User: I have a nanobody and its target, the transposase InsK of a bacterial insertion sequence.

Target: MGRKPRTRLKRTPIEGGKRERRKTEIVQELMTEFSLDLLLKAIKLARWTYYYHLKQLDKTDKDQELKAEIQSIFIEHKGNYGYRRIYLELRNRGYLVNHKRVQGLMKVLNLQAKMRQKRK

Starting nanobody: EVQLVESGGGLVQPGGSLRLSCAASGRTFSIRPMGWYRQAPGKGRELVAGIYGSGRPIGYADSVKGRFTISRDNAKNTLYLQMNSLRPEDTAVYYCAFLRYSGYDDDYWEPAYWGQGTLVTVSS

Predicted starting complex, target first:
């Protein structure tokens, strides 16, 4: 991340634009037919920008698997589990996640544990 | 209970094409990653292709790149493998599987469930 501090000052080290993400998706889709170098030139996408967004797409897709598992656990326990209990259940199921990631994904999914007074 | 049922296998000549299907039933979740494995006679099972729940491919084995295409229809809970330009070395029992991310620092994918398999024979 900080390996190129001088580049960060004169270049955009992280592309947040939807355009560059979409270009990355198109390149990956067409790599079954064309070389990466040809595609990057044709679509005017820098190689480092391509790999940055590809890494972000992989993270997004892995988050979808975790979201599905979180929803499943939440439903199995009738909405009574908060993120800490869901985190522990994910660890029991063999997922390597931290509780902040679980908390963030539950917020994205709009999952909120019910207030169960006095029973637990 | 999760059940995976492969179909579409058969006998085909070299250079031919087949399309495999995998119907998922039971507790199938349309956003889970899936993959195709194959097992040739006398060999272990190898991952041939994988796909994220989004429909974006995870990857292909080097031996099938450019010839095989993995896809899915999440509305039908069905996984596909389009196999073109088939060769005798593609002869194997093909299995579909749900995949699970098994490592935080590594992109290990392991099968969570298996189908029964469908035989593909490529012979003249």
């Amino acid at each position: 991340m900080g390996r190129k501090p001088r580049t960060r000052l004169k270049r955009t080290p992280i592309e947040g634009g939807k355009r560059e993400r979409r270009k990355t998706e198109i390149v990956q889709e067409l790599m079954t037919e064309f070389s990466l170098d040809l595609l990057l030139k044709a679509i005017k996408l820098a190689r480092w920008t391509y790999y940055y967004h590809l890494k972000q797409l992989d993270k997004t897709d892995k988050d979808q698997e975790l979201k599905a598992e979180i929803q499943s656990i939440f439903i199995e326990h009738k909405g009574n589990y908060g993120y800490r209990r869901i985190y522990l259940e994910l660890r029991n199921r063999g997922y390597l996640v931290n509780h902040k990631r679980v908390q963030g994904l539950m917020k994205v999914l709009n999952l909120q544990a019910k207030m169960r007074q006095k029973r637990k | 209970e999760v059940q995976l049922v492969e179909s579409g296998g058969g006998l085909v000549q070299p250079g031919g094409s087949l399309r495999l299907s995998c119907a998922a039933s039971g507790r199938t979740f349309s956003i889970r990653p899936m993959g195709w494995y194959r097992q040739a006679p006398g060999k272990g099972r190898e991952l041939v292709a994988g796909i994220y729940g989004s429909g974006r491919p995870i990857g292909y084995a080097d031996s099938v790149k450019g010839r095989f295409t993995i896809s899915r229809d999440n509305a039908k809970n069905t996984l596909y493998l389009q196999m073109n330009s088939l060769r005798p070395e593609d002869t194997a029992v093909y299995y579909c599987a749900f995949l699970r991310y098994s490592g935080y620092d590594d992109d290990y994918w392991e099968p969570a469930y298996w189908g029964q398999g469908t035989l593909v024979t490529v012979s003249s």

How does this design sit on the target?

Reply: It has no reliable pose, so none of its residues can be assigned a contact. All structures here are models, and the binding outcomes are predicted from them, not measured. Numbering is sequential along each chain, with no antibody scheme. Each step is compared with the current lead, initially this design.

User: What does Y104S do in the binder's CDR3?

Reply: Predicted affinity decreases when this aromatic ring gives way to a small polar group. The pose stays uncertain, so contacts cannot say why.

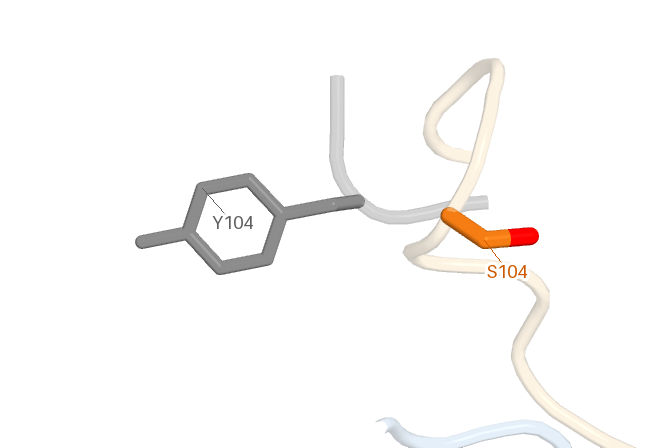
Y104S, with the old side chain gray and the new one orange; target residues would be blue, but none is near enough to draw. Here and below, any dashes link polar atoms that lie close in one sampled model; only those that persist from model to model count as bonds in the text.

User: How about P33D/S102P, in CDR1 and CDR3?

Reply: The pair is disfavored by the calculation. It adds an acid and takes a rigid proline from one loop while giving one to another, but no dependable pose emerges.

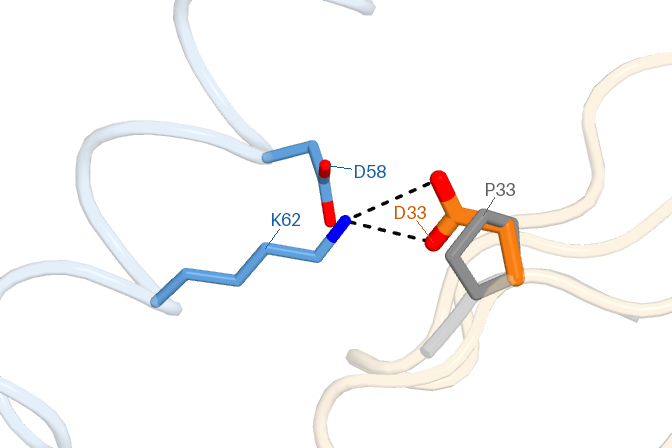
P33D, shown with target D58 and K62.

User: And R100S, in CDR3?

Reply: Shortening this arginine and removing its charge is predicted to impair binding. With neither version firmly placed, the cause is unclear.

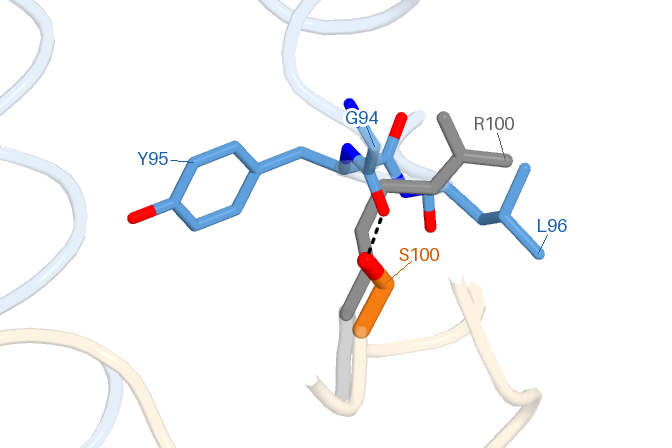
R100S, shown with target G94, Y95 and L96.

User: What about I31N/R32F in CDR1, together with Y101F in CDR3?

Reply: The modelled interaction gets weaker. Rearranging polar and hydrophobic groups this way leaves the pose unresolved, and no single change can be blamed.

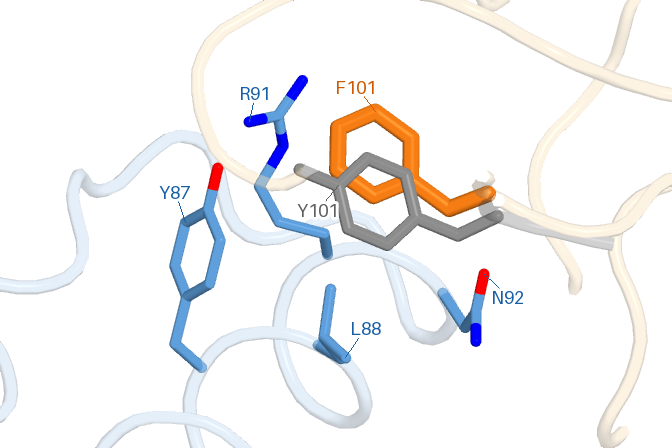
Y101F, shown with target Y87, L88, R91 and N92.

User: R56S/L99A/R100M removes arginines from CDR2 and CDR3 and trims a leucine. What happens?

Reply: It is computed to be unfavorable. The binder loses positive charge and still finds no definite site.

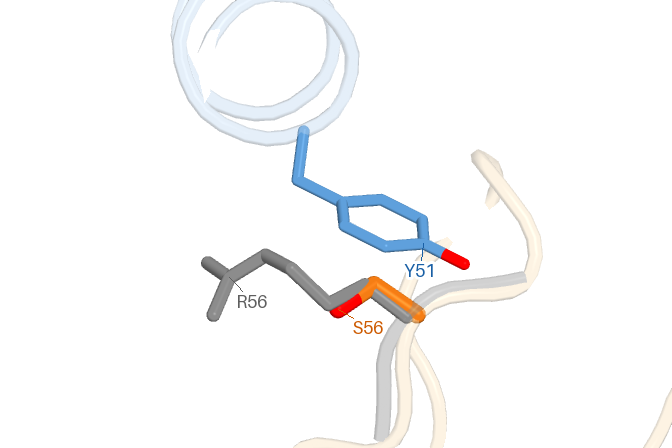
R56S, shown with target Y51.

User: What if those loops get Y52I/R56Q/R100K?

Reply: Predicted affinity drops. Lysine preserves the charge at binder position 100, while CDR2 loses a ring and a charge, but there is no trustworthy interface to interpret.

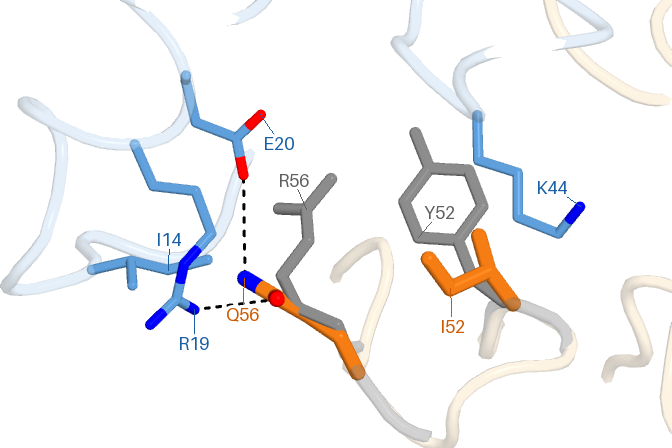
R56Q and Y52I, shown with target I14, R19, E20 and K44.

User: How does F29P/R32S/L99D fare, across CDR1 and CDR3?

Reply: The calculation disfavors it. Large hydrophobic side chains are replaced and the net charge falls, with the placement still in doubt.

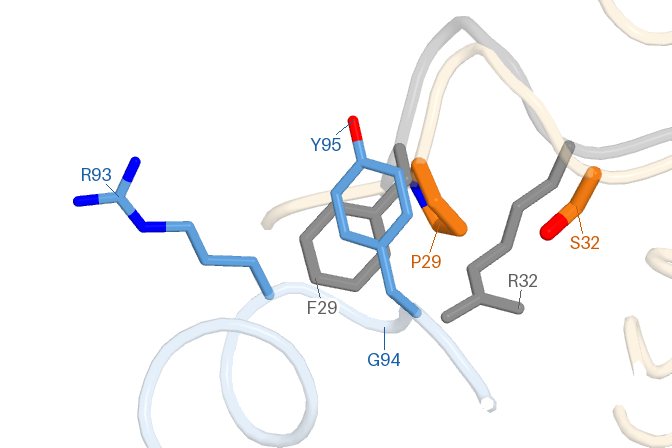
R32S and F29P, shown with target R93, G94 and Y95.

User: And L99K alone?

Reply: A positive charge at the base of CDR3 is predicted to impair binding. No settled pose is available to explain that.

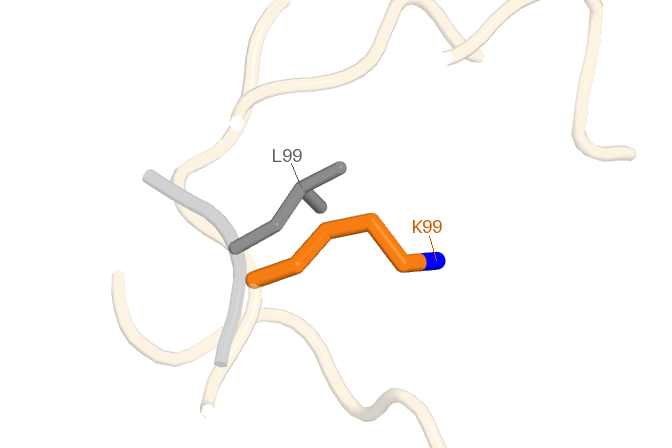
L99K, with no target residue near enough to draw.

User: What about reversing a charge next door, with R100D?

Reply: The modelled interaction weakens, and the binder remains without a clear site. Serine was also disfavored here, so the arginine seems preferable in this background.

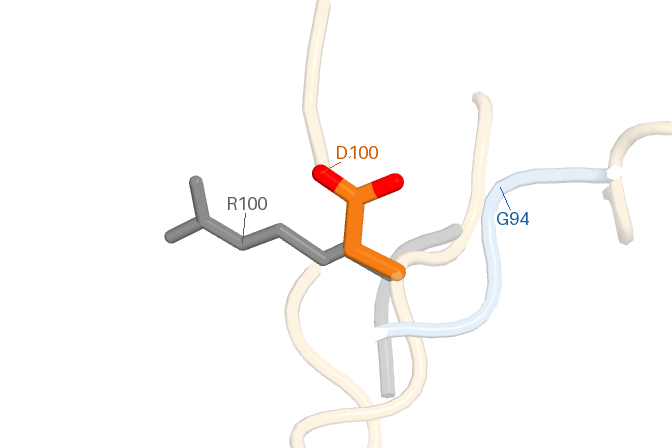
R100D, shown with target G94.

User: What comes of R56V/L99Y/D107Q, in CDR2 and CDR3?

Reply: Neutralizing a base and an acid while adding a ring is computed to be unfavorable. The pose is again too uncertain to supply a reason.

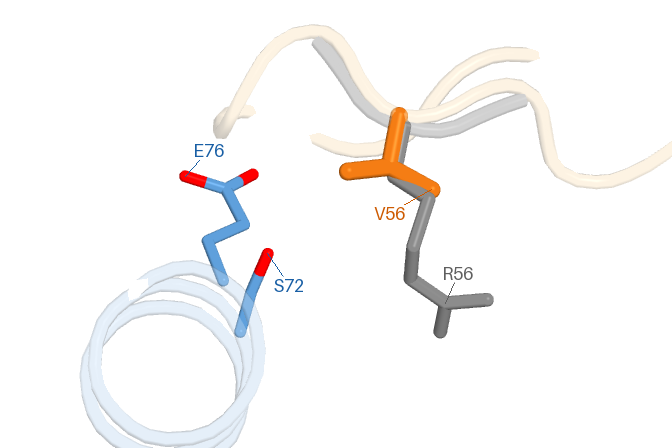
R56V, shown with target S72 and E76.

User: And Y52R/R100Y/Y101F?

Reply: This swaps a tyrosine and an arginine between CDR2 and CDR3 and removes a hydroxyl. Predicted affinity decreases, with no reliable contacts, and the starting design remains the current lead.

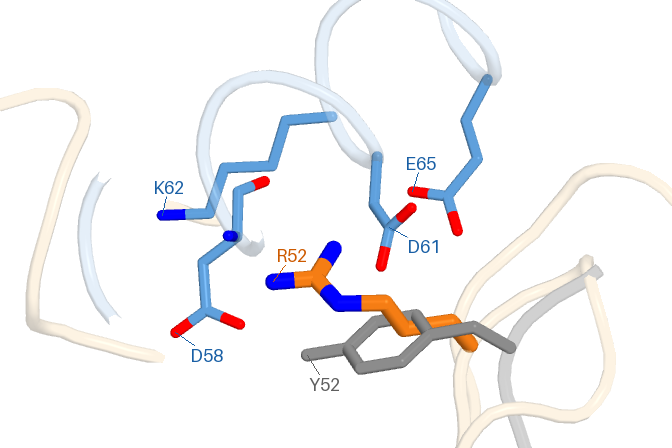
Y52R, shown with target D58, D61, K62 and E65.

User: What does P33S/Y101F/S102W do, in CDR1 and CDR3?

Reply: None of the old residues has an established partner. The set is strongly favored by the calculation and becomes the current lead.

A well-defined pose appears. The binder's S33 hydrogen-bonds to target E65 through both backbone and side chain, which proline could not do, lacking an amide hydrogen and a hydroxyl. Binder F101 nestles against target K62, E65 and L66 on a helix and Y95 on a loop, while binder W102 rests on L96 of that loop.

The likely gain is hydrophobic burial with a polar anchor beside it. Y101F appeared in earlier sets without fixing a pose, so the credit belongs to the combination.

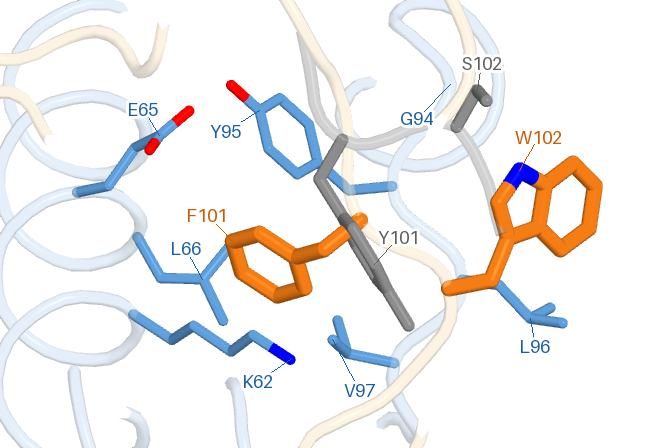
Y101F and S102W, shown with target K62, E65, L66, G94, Y95, L96 and V97.

User: What would F101Y/D105G do to that design?

Reply: Binder F101 occupies the site just described, and D105 in CDR3 forms a salt bridge with target K59. The pair is predicted to impair binding and is not kept.

The tyrosine hydrogen-bonds to the backbone of target K62 and still lies against K62, L66 and Y95, but no longer E65. Glycine makes no lasting contact. Binder R100 also loses its packing against target R93, and binder Y104 loses its backbone bond to target K62 and its packing against D63. The missing salt bridge, a looser loop or the added hydroxyl could each contribute.

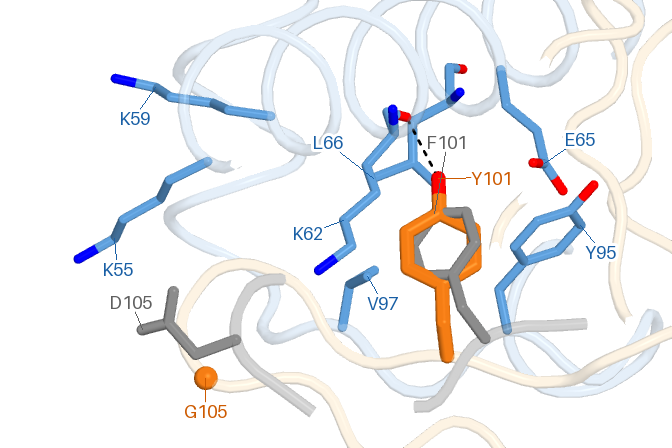
F101Y and D105G, shown with target K55, K59, K62, E65, L66, Y95 and V97.

User: And S54V/F101Y/Y104N?

Reply: Besides F101, this alters the binder's S54 in CDR2, which hydrogen-bonds to target D61, and Y104 in CDR3. That tyrosine lies against target K59, K62, D63, L66 and R101, bonding to D63 and, through its backbone, to K62.

Predicted affinity decreases sharply, and the defined pose is lost. Valine cannot replace serine's side-chain hydrogen bond, and asparagine covers far less surface than tyrosine. Several anchors probably fail together, though their shares cannot be separated.

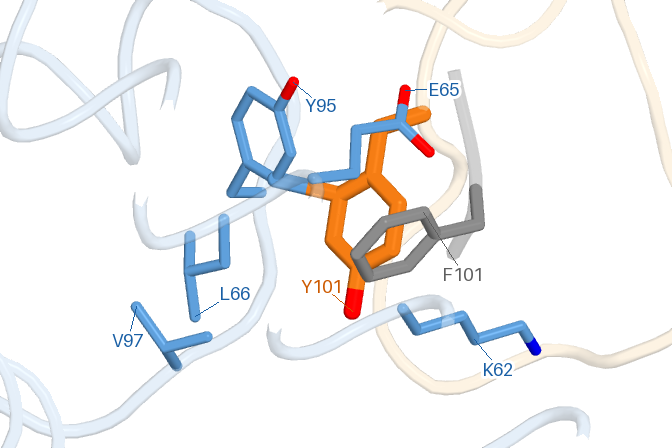
F101Y, shown with target K62, E65, L66, Y95 and V97.

User: What about D106K/W109Y, further along CDR3?

Reply: Both old residues meet target K62, D106 through a backbone hydrogen bond and W109 through packing. The modelled interaction gets stronger, making this the current lead.

The new side chains only graze K62, and the gains lie elsewhere. Binder Y52 now packs against target K62, while binder F101 reaches target V97 and forms a backbone-to-backbone hydrogen bond with L96. Binder R100 loses its packing against target R93. The pair may let CDR3 settle closer to the target loop, but neither change is tested alone.

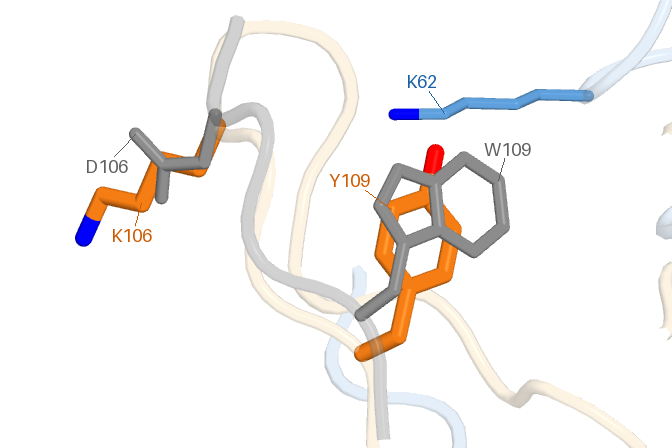
D106K and W109Y, shown with target K62.

User: How does G103E fare?

Reply: This CDR3 glycine uses its backbone to hydrogen-bond to target K62 and to the backbone of L96. The change is computed to be unfavorable and is dropped.

Glutamate keeps the L96 bond and adds one to the backbone of target N98, but loses the K62 bond. Binder R100 loses its bond to the target's R93 backbone and its packing on Y95, and binder F101 leaves target V97. A side chain here probably pushes CDR3 out of its close fit.

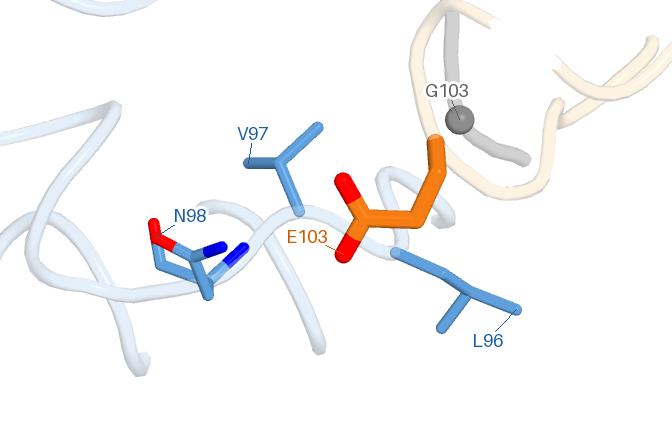
G103E, shown with target L96, V97 and N98.

User: And its neighbor, with Y104E?

Reply: In the current lead, binder Y104 spans target K59, K62, D63, L66, V97 and R101, with its hydrogen bonds to K62 and D63. The calculation disfavors the change, so tyrosine stays.

Glutamate merely brushes target N98 and R101. Binder D107 gains a salt bridge with target K62 but comes close to the like-charged D58. Binder R32 loses its salt bridge with target E69, and binder Y52 and R100 lose their packing on target K62 and Y95, respectively. Despite the basic residues nearby, this site appears to need a broad ring more than a negative charge.

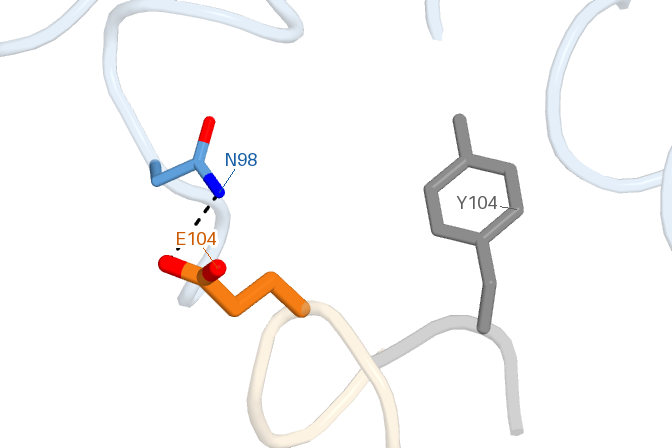
Y104E, shown with target N98.

User: What does R100S do in the current lead?

Reply: Binder R100 now hydrogen-bonds to the backbone of target R93 and lies against G94 and Y95. The change is predicted to improve binding and is carried forward.

Serine keeps those contacts. Binder R32 gains a hydrogen bond to target Y95, while binder Y104 loses touch with target V97. The long, charged side chain seems unnecessary in this pose, and removing it may give R32 room or ease repulsion near target R93. The same change was disfavored in the starting design, so its value depends on the surrounding residues.

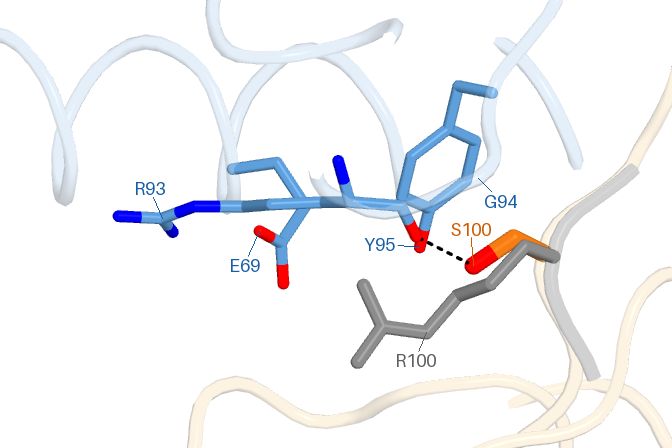
R100S, shown with target E69, R93, G94 and Y95.

User: Which design comes out best overall?

Reply: The one carrying P33S/R100S/Y101F/S102W/D106K/W109Y. Its predicted binding is far better than the starting design's, and its interface is modelled with confidence.

Final nanobody: EVQLVESGGGLVQPGGSLRLSCAASGRTFSIRSMGWYRQAPGKGRELVAGIYGSGRPIGYADSVKGRFTISRDNAKNTLYLQMNSLRPEDTAVYYCAFLSFWGYDKDYYEPAYWGQGTLVTVSS

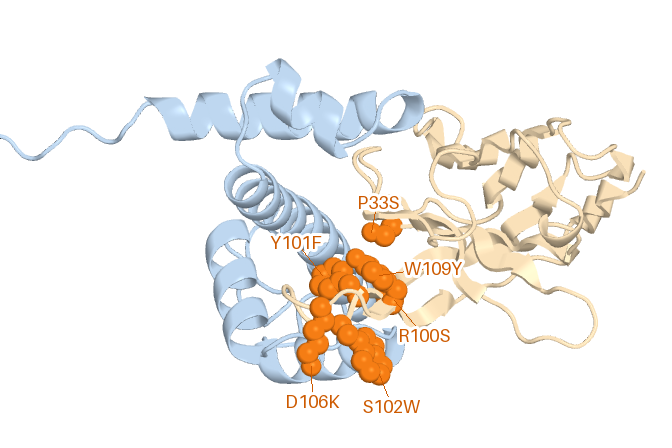
The whole final complex, with the target pale blue, the binder pale orange and side chains that differ from the start as orange spheres.

User: So what does this target want from a binder?

Reply: The predictions favor a CDR3 that bridges the target's helical face around K62, E65 and L66 and its loop from G94 to V97. On the binder, that means aromatic side chains: F101 between helix and loop, W102 on target L96, and Y104 along the helix, bonding to target D63. Glycine at binder position 103 suits the close backbone pairing with target L96, and a small serine at 100 is preferred once this pose exists. Binder K106 and Y109 are favored as a pair, probably indirectly.

Around that core, the models place hydrogen-bond donors and positive charges against the target's acids. Binder R32 meets target E69, and binder S33 meets target E65. In CDR2, Y52 bonds to target D58, S54 bonds to target D61, and R56 forms salt bridges with both. Most of these roles rest on modelled contacts, without a change that isolates them.

The predictions argue against glutamate at binder position 103 or 104. They also disfavor restoring tyrosine at 101 while stripping polar contacts at 105, or at 54 and 104. They favor keeping the aromatic core and its backbone hydrogen bonds intact, even where a change offers a new bond or salt bridge in exchange.